# Designing an antibody Fv against an Ohtaekwangia receiver domain

The target is a response regulator receiver domain-containing protein from Ohtaekwangia.

Target sequence: MTKKIMVVEDTPDLLQHVTDFLTMEGYDVEPCANGHEAYKRLVYSIPDLIITDLLMPKLDGFALIEKIAQDKMMRNIPIAIFSAKPPHENEARALSLNVKAFIKKPCSLDDLHEVIKSILDK

Starting Fv, with heavy and light chains each numbered sequentially: VH: DVQLVESGGGLVQPGGSRKLSCAASGFTSDYSIMHWVRQAPEMGLEWVAYIKVLNDIKYYGDTVKGRFTISRDNPKNTLFLQMTSLRSEDTAMYYCARYDFSEDDDSSLNVYWGQGTSVTVSS VL: NIMLTQSPSSLAVSAGERVTMSCKSTQSRNPVIYLPSFFAWYQQKPGQSPKLLIYWVSNRYSGVPDRFTGSGSGTDFTLTINSVQPEDLAVYYCHQFSDEVTFGGGTKLEIK

Backbone model:
Amino acid sequence: MTKKIMVVEDTPDLLQHVTDFLTMEGYDVEPCANGHEAYKRLVYSIPDLIITDLLMPKLDGFALIEKIAQDKMMRNIPIAIFSAKPPHENEARALSLNVKAFIKKPCSLDDLHEVIKSILDK
Amino acid sequence: DVQLVESGGGLVQPGGSRKLSCAASGFTSDYSIMHWVRQAPEMGLEWVAYIKVLNDIKYYGDTVKGRFTISRDNPKNTLFLQMTSLRSEDTAMYYCARYDFSEDDDSSLNVYWGQGTSVTVSS
Amino acid sequence: NIMLTQSPSSLAVSAGERVTMSCKSTQSRNPVIYLPSFFAWYQQKPGQSPKLLIYWVSNRYSGVPDRFTGSGSGTDFTLTINSVQPEDLAVYYCHQFSDEVTFGGGTKLEIK
């Protein structure tokens, strides 16, 4: 079964680069430019993993994650945060939600892939 | 303010079942994480399971996975532990604990523990 | 799986002495990847439920005397009691919470 990954990133070049890499690794990738677009797609399609930035226009990353947590169909989707922000400022919030990892920008594609495998192969 | 009271312990035969309850008094946060933790006689603390209130996500310790089920009843502010296929090594004092995180202050925390309920698995 | 190893397993000191105990996590650190985690110290006196002493590595919980100090980073964590009092007779557990929850094996403190 091909694993489906939603990637939420407001930097177009980075979104494309991550999308291309994960597609080449065999994942079914749904790229989204912001949290509002991501939430709209989640109504119709549930991925196996969401990778999201925190600082985004319209609906930021934690606002997206909190909306997901309150929806019975979405609340079990594992989430990885891919952000330049230090994780220590958000750890209490992450612990009460379904956040599986903070991934610091910049990171190598190999490190990103290892995290994804560790979340999905459970 | 907040008090946790466990009940439902007692003597049970190996292979048997038992359901523990933890009743909470006082107001509780939607950002709470509720735990069962056990302590065998003269042993250390062992985590059993937790449930996140906001999203109902559940996690289990390896020694109980597949045999125990954590659940809650929102209207009654009650946490449960359904135990099945009980073994002698499940003999312990069972505590419930509640971690209340603040929505507005990431450093704020309130932690509550009950007094425990004893489960003895013996033929 | 994350394991917490506490040392020493027990110690006895005189009242007024400084005590240090350690907790080591087997969790591998990746400088790019951070797991959401919560690290704490618990005190358990004979016949009582555990009581939280220190959370987020170094924050004293409400009502905890300032003689208790938590520190550490990475995989190495320390609890220090600067001037041990007779009422500090207890077992002390380190505790880490992420997806999994782990307690250390405990350090038993006795007062001579």
């Amino acid at each position: 079964m091909t694993k489906k990954i939603m990637v939420v990133e407001d930097t177009p070049d980075l979104l494309q680069h991550v999308t291309d890499f994960l597609t080449m690794e065999g994942y079914d990738v749904e790229p989204c430019a912001n949290g509002h677009e991501a939430y709209k797609r989640l109504v119709y399609s549930i991925p196996d993993l969401i990778i999201t930035d925190l600082l985004m226009p319209k609906l930021d990353g934690f606002a997206l994650i909190e909306k997901i947590a309150q929806d019975k169909m979405m609340r079990n989707i594992p989430i990885a945060i891919f952000s330049a922000k230090p994780p220590h400022e958000n750890e209490a919030r992450a612990l009460s939600l379904n956040v599986k990892a903070f991934i610091k920008k910049p990171c190598s594609l190999d490190d990103l892939h290892e995290v994804i495998k560790s979340i999905l192969d459970k | 303010d907040v008090q946790l009271v466990e009940s439902g312990g007692g003597l049970v035969q190996p292979g048997g079942s038992r359901k523990l309850s933890c009743a909470a008094s006082g107001f509780t946060s939607d950002y709470s994480i509720m735990h069962w933790v056990r302590q065998a006689p003269e042993m250390g603390l062992e985590w059993v399971a937790y449930i996140k209130v906001l999203n109902d996500i559940k996690y289990y310790g390896d020694t109980v996975k597949g045999r125990f089920t954590i659940s809650r009843d929102n209207p009654k502010n009650t946490l449960f532990l359904q135990m099945t296929s009980l073994r002698s090594e499940d003999t312990a004092m069972y505590y419930c604990a509640r971690y209340d995180f603040s929505e507005d202050d990431d450093s704020s925390l309130n932690v509550y523990w009950g007094q425990g309920t004893s489960v003895t698995v013996s033929s | 799986n994350i394991m917490l190893t506490q040392s020493p397993s027990s110690l006895a000191v005189s009242a007024g002495e400084r005590v240090t105990m350690s907790c080591k996590s087997t969790q591998s650190r990746n400088p790019v990847i951070y797991l959401p985690s919560f690290f704490a110290w618990y005190q358990q006196k004979p016949g009582q439920s555990p009581k939280l002493l220190i959370y987020w590595v170094s924050n004293r919980y409400s009502g905890v005397p300032d003689r208790f100090t938590g520190s550490g980073s990475g995989t190495d964590f320390t609890l220090t009691i600067n001037s041990v009092q007779p009422e500090d007779l207890a077992v002390y557990y380190c505790h880490q919470f992420s997806d999994e929850v782990t307690f250390g094996g405990g350090t038993k403190l006795e007062i001579k």

All the structures and binding effects described here are computed, and none has been measured.

## The heavy-chain loops

What does heavy K52Q do in CDR-H2?

It is predicted to boost binding. Like the lysine before it, heavy Gln52 hydrogen-bonds to the backbone of target Leu95 and Leu97 and rests against Ser96, but it also fits against Leu97. Nearby, heavy Ile33 reaches target Ser96 and heavy Leu54 reaches target Gln70, although light Asp99 loses its salt bridge to target Lys100. A neutral amide may suit this site because it satisfies the backbone without the cost of partly burying a charge. This variant becomes the baseline.

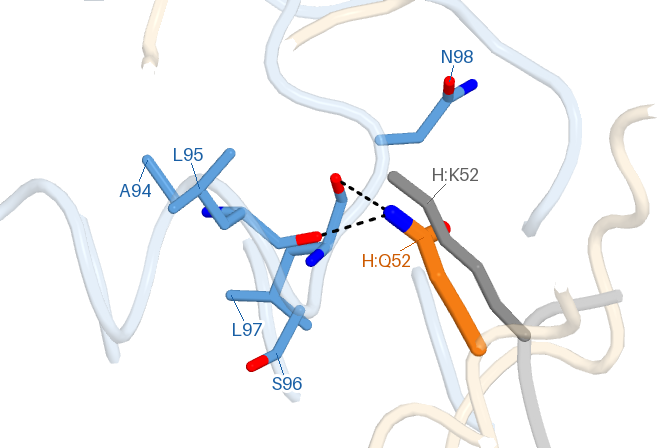
Heavy K52Q beside target Leu95, Ser96 and Leu97, with the old side chain in gray, the new one in orange and target residues in blue. Here and below, any dashes link polar atoms that lie close in one sampled model; the discussion ignores those that don't recur across predictions.

What follows from reversing a charge in CDR-H1 with heavy D30K?

The variant ranks higher. Heavy Asp30 has no lasting contact with the target, whereas the lysine lies against target Glu66 and forms a salt bridge with it. Heavy Phe101 also gains contact with target Leu95, and light Leu35 with target Lys100. The likely benefit is a long, positive side chain where a short, negative one could not pair with the glutamate. Heavy Lys30 joins Gln52 in the baseline.

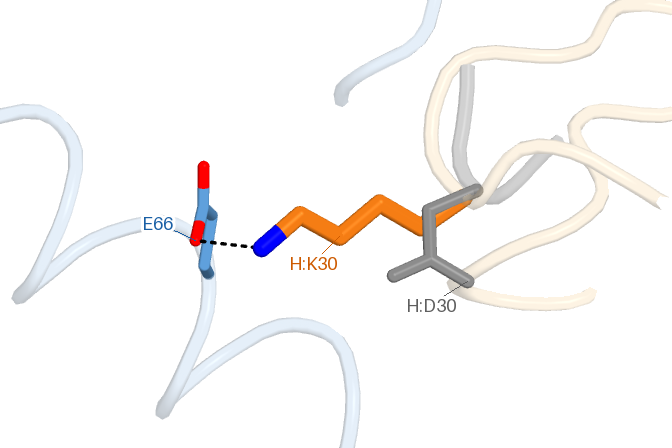
Heavy D30K with target Glu66.

How does the design fare with heavy N55T in CDR-H2?

It ranks worse, so the asparagine stays. Both residues hydrogen-bond through their backbone to target Arg75, but threonine leans on target Leu97 where asparagine meets Ala69. Threonine branches close to the backbone, which may fit this part of the loop less comfortably.

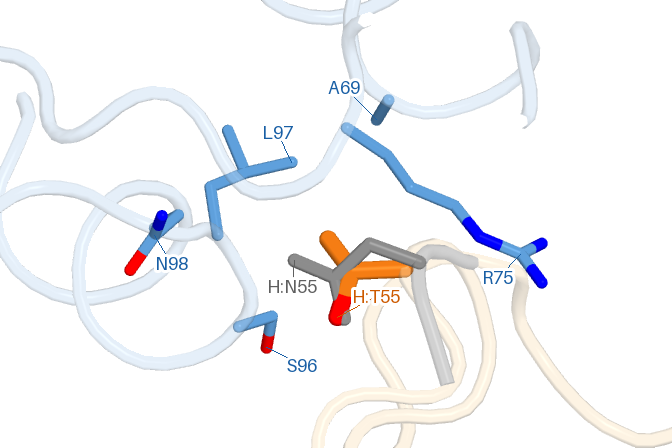
Heavy N55T near target Ala69, Arg75 and Leu97.

Does lengthening an acidic side chain in CDR-H3 with heavy D105E matter?

The replacement is predicted to be tolerated, with about the same rank. Heavy Asp105 has no stable partner on the target, while glutamate reaches target Arg93 to form a salt bridge. An ion pair between flexible side chains may repay little more than it costs in lost motion and hydration. The baseline keeps the aspartate.

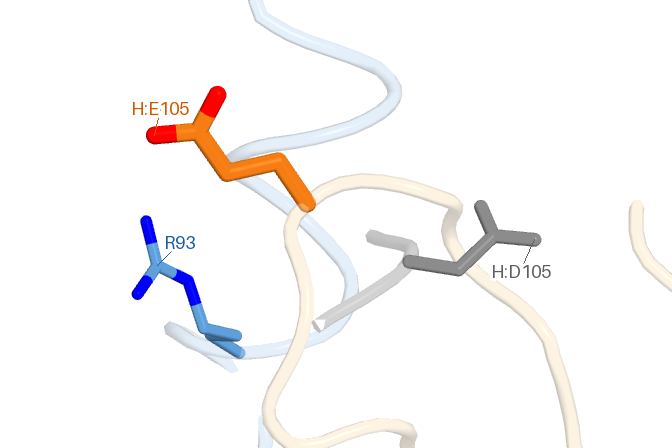
Heavy D105E with target Arg93.

## Around the target helix from Glu89 to Ser96

What happens when light P36I removes a proline from CDR-L1?

The variant ranks level with the baseline and is not adopted. Light Pro36 sits among target Ala94, Leu95, Val99 and Phe102, and of these isoleucine retains only Leu95 and Phe102. The backbone hydrogen bond between light Val32 and target Lys104 disappears, while heavy Tyr31 gains a hydrogen bond to target Arg93. These shifts may roughly cancel.

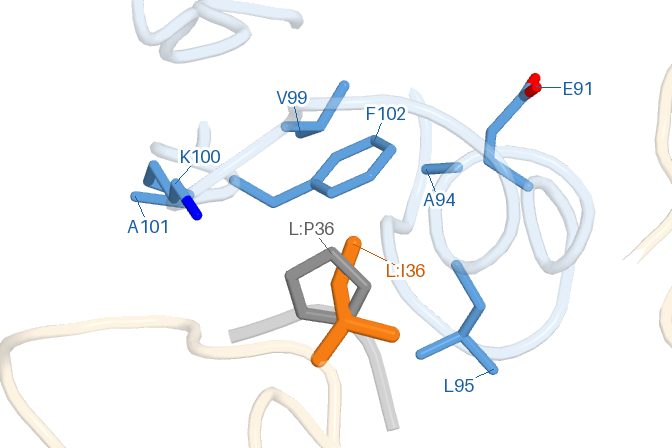
Light P36I among target Ala94, Leu95, Val99 and Phe102.

What comes of removing a negative charge from CDR-H3 with heavy D106S?

By the model, the variant is about as likely to bind as the baseline. Heavy Asp106 lies against target Glu89, and serine instead hydrogen-bonds to that residue's backbone. Removing an acid beside another acid might be expected to help, but either small polar residue seems to serve. The aspartate remains.

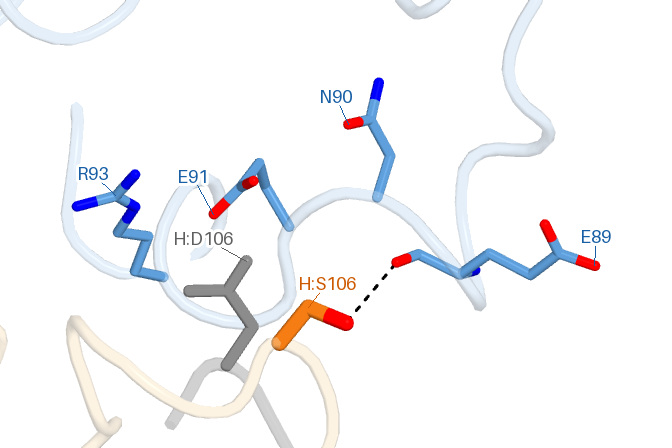
Heavy D106S near target Glu89, Asn90, Glu91 and Arg93.

How does a small branched residue behave in CDR-L1, as in light P36V?

Predicted binding is essentially unchanged. Valine holds none of the proline's hydrophobic contacts, and light Val32 again loses its backbone bond to target Lys104. Meanwhile, heavy Tyr31 and the backbone of heavy Glu103 form hydrogen bonds to target Arg93, which may compensate. The baseline retains proline.

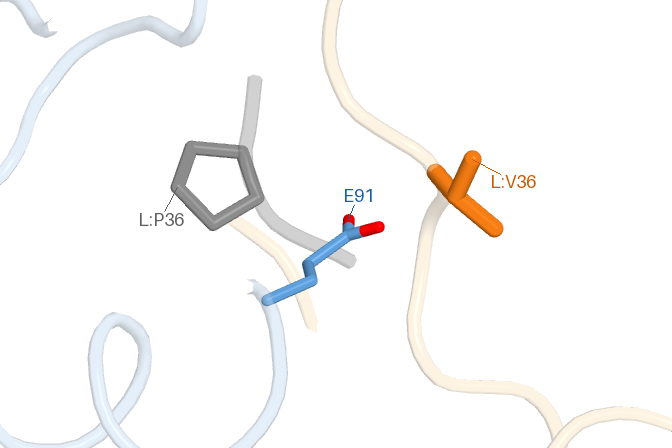
Light P36V near target Glu91, with the old binder overlaid on the new pose.

## The Ala69 and Phe102 surfaces of the target

What is the effect of heavy L54H in CDR-H2?

It is predicted to be severely damaging, and leucine is kept. Heavy Leu54 lies along a target helix, touching Glu66, Ala69 and Gln70. Histidine keeps Ala69 but leaves the others for target Leu97. Heavy Tyr31 also loses contact with target Arg93, and the salt bridge between heavy Asp56 and target Arg75 breaks. A flat, polar ring probably matches this helical surface less well than an aliphatic side chain does.

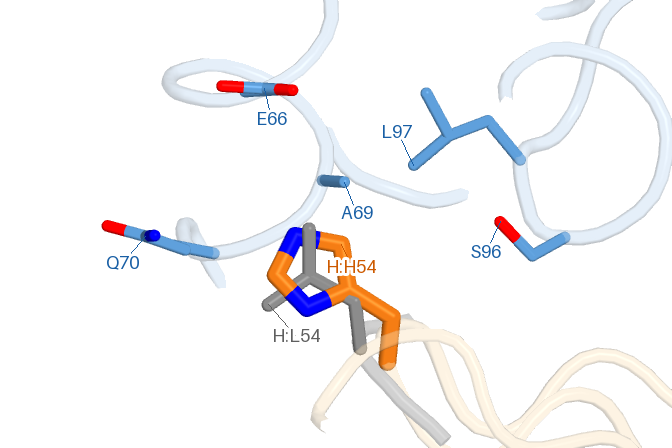
Heavy L54H beside target Glu66, Ala69, Gln70 and Leu97.

What if light P36Y puts a large aromatic ring into CDR-L1?

The ranking hardly moves, and the baseline stands. Tyrosine gives up the proline's contacts around target Leu95 and Phe102 without finding a regular partner, while heavy Tyr31 and Glu103 again bond to target Arg93. Taken with isoleucine and valine, this suggests that the proline's contacts are dispensable. The bridge from heavy Asp56 to target Arg75 is lost here too, so its loss alone is unlikely to explain the heavy L54H result.

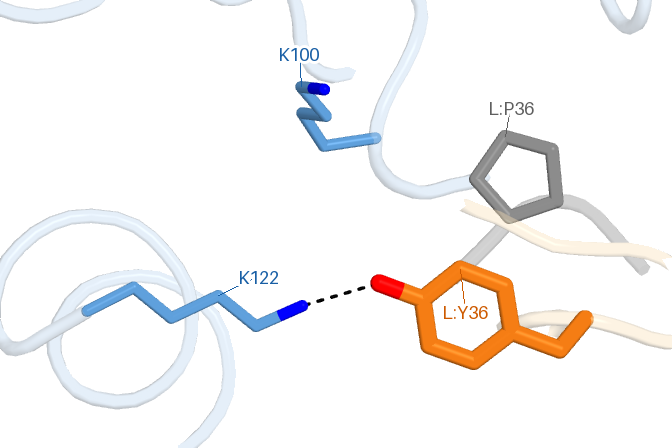
Light P36Y with target Lys100 and Lys122, the old binder superimposed on the new pose.

## The heavy chain around target Ser96

How does heavy Y31N in CDR-H1 affect the design?

It is predicted to diminish binding. Heavy Tyr31 hydrogen-bonds to target Glu66 and lies against Glu66, Arg93 and Leu97, whereas asparagine only grazes Glu66 and Ser96. Heavy Glu103 also ends up near the like charge of target Glu66, and light Trp56 loses contact with target Leu95. Asparagine appears too short to cover the surface that the ring spans, and tyrosine stays.

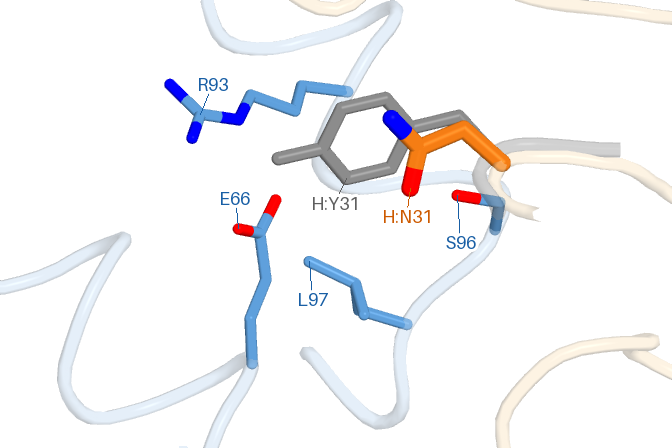
Heavy Y31N among target Glu66, Arg93, Ser96 and Leu97.

With heavy Lys30 in place, what does restoring the original CDR-H2 lysine through heavy Q52K do?

The variant ranks far lower, so glutamine is retained. Lysine still bonds to the backbone of target Leu95 and Leu97 but lacks glutamine's additional packing against Leu97. Heavy Ile33 parts from target Ser96, heavy Phe101 from target Leu95, and heavy Asp56 loses its bridge to target Arg75. The exchange favors glutamine in both directions, consistent with a site that prefers an uncharged hydrogen-bond donor.

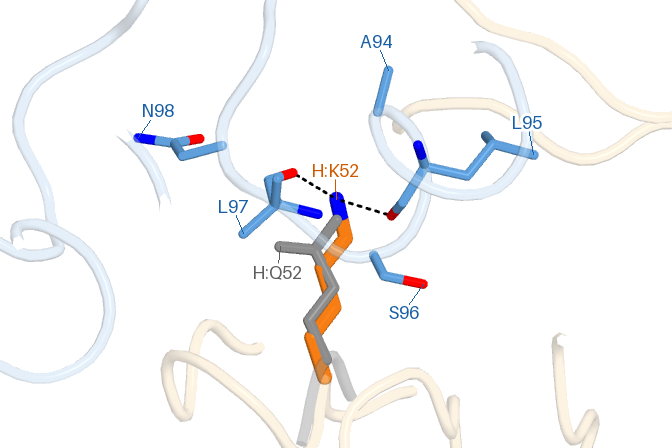
Heavy Q52K beside target Leu95, Ser96 and Leu97.

What results from enlarging a hydrophobic CDR-H1 residue with heavy I33F?

By the model, this variant is much less likely to bind. Heavy Ile33 nestles against target Leu95 and Ser96, but with phenylalanine the complex cannot be placed reliably, leaving no new contacts to interpret. The ring may simply be too bulky for the space. The baseline keeps isoleucine.

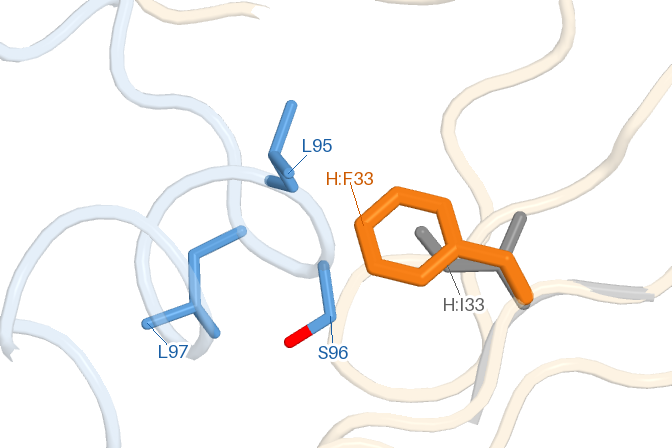
Heavy I33F near target Leu95, Ser96 and Leu97, with the variant overlaid on the earlier design's pose.

## CDR-L1 along the target strand and last helix

What difference does light L35M make?

It is predicted to be neutral and is not carried forward. Light Leu35 touches target Lys100, and the more flexible methionine extends to Ala101 as well. Light Asp99 regains its salt bridge to target Lys100, and the backbone of heavy Glu103 bonds to target Arg93. The contacts do not explain why these additions bring no advantage.

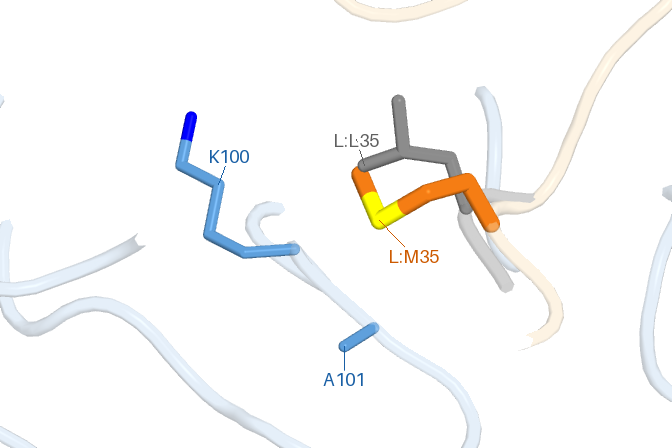
Light L35M beside target Lys100 and Ala101.

How does the interface respond to a positive charge from light I33K?

The variant ranks lower and is set aside. Light Ile33 contacts target Ile103, Asp111 and Val115. Lysine keeps only Val115 and forms no salt bridge with Asp111, while heavy Glu103 comes close to the like-charged target Glu66. An unpaired charge on a largely hydrophobic patch is a plausible cause.

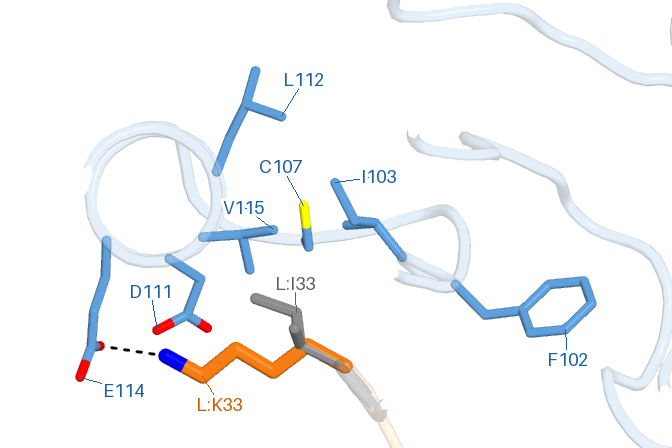
Light I33K near target Ile103, Asp111 and Val115.

And what of an isomer at the same position, light I33L?

It ranks about the same as the baseline, which is left unchanged. Leucine also keeps only target Val115. Light Val32 loses its backbone bond to target Lys104, while heavy Tyr31 and Glu103 gain bonds to target Arg93. Since leucine and lysine give up the same local contacts, the lysine's penalty probably owes more to its charge than to lost packing.

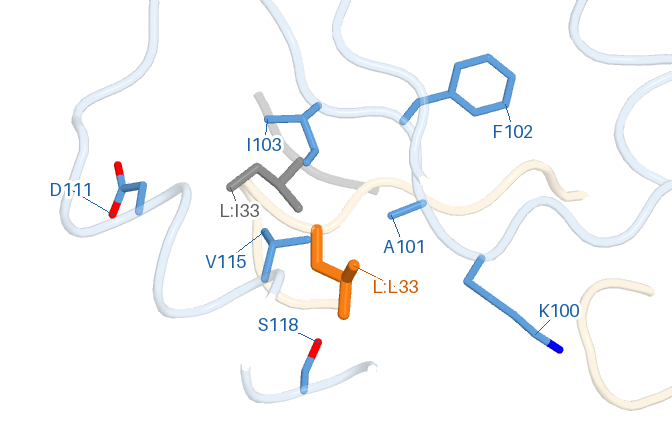
Light I33L near target Phe102, Ile103, Asp111 and Val115.

## The whole interface

The best design carries heavy D30K and heavy K52Q. It ranks far better than the starting Fv, and its interface is predicted with moderate confidence.

Final sequence: VH: DVQLVESGGGLVQPGGSRKLSCAASGFTSKYSIMHWVRQAPEMGLEWVAYIQVLNDIKYYGDTVKGRFTISRDNPKNTLFLQMTSLRSEDTAMYYCARYDFSEDDDSSLNVYWGQGTSVTVSS VL: NIMLTQSPSSLAVSAGERVTMSCKSTQSRNPVIYLPSFFAWYQQKPGQSPKLLIYWVSNRYSGVPDRFTGSGSGTDFTLTINSVQPEDLAVYYCHQFSDEVTFGGGTKLEIK

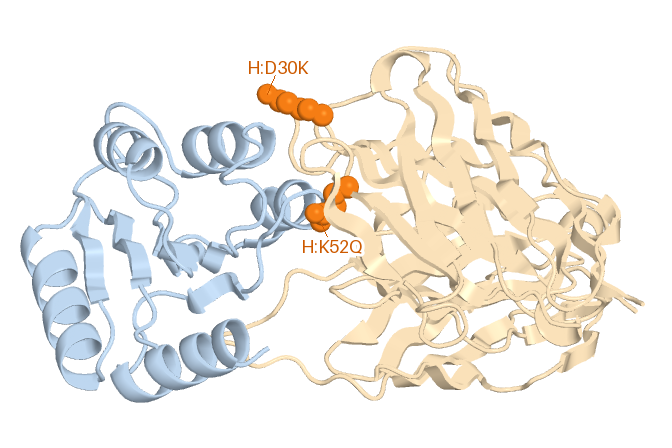
The final complex, with the target in pale blue, the binder in pale orange and the side chains from heavy D30K and K52Q as orange spheres.

What does this target want from a binder?

The predictions favor a hydrophobic cradle for target Leu95, supplied here by heavy Ile33 and Phe101 with light Phe38, Trp56 and Phe97. Beside it, they prefer a neutral donor, heavy Gln52, for the backbone of target Leu95 and Leu97. Around target Glu66, they favor a positive charge at heavy position 30, tyrosine's ring and hydroxyl at 31 and an aliphatic leucine at 54, with asparagine preferred over threonine at 55. Light Val32 and Tyr34 pair with the backbone of the target strand, though no replacement tests them, and light position 33 suits isoleucine or leucine.

The predictions argue most strongly against phenylalanine at heavy 33, lysine at heavy 52 and histidine at heavy 54, and also against asparagine at heavy 31 and lysine at light 33. Light positions 35 and 36 and heavy positions 105 and 106 accept the replacements tried, but an extra contact or salt bridge there brings no predicted gain.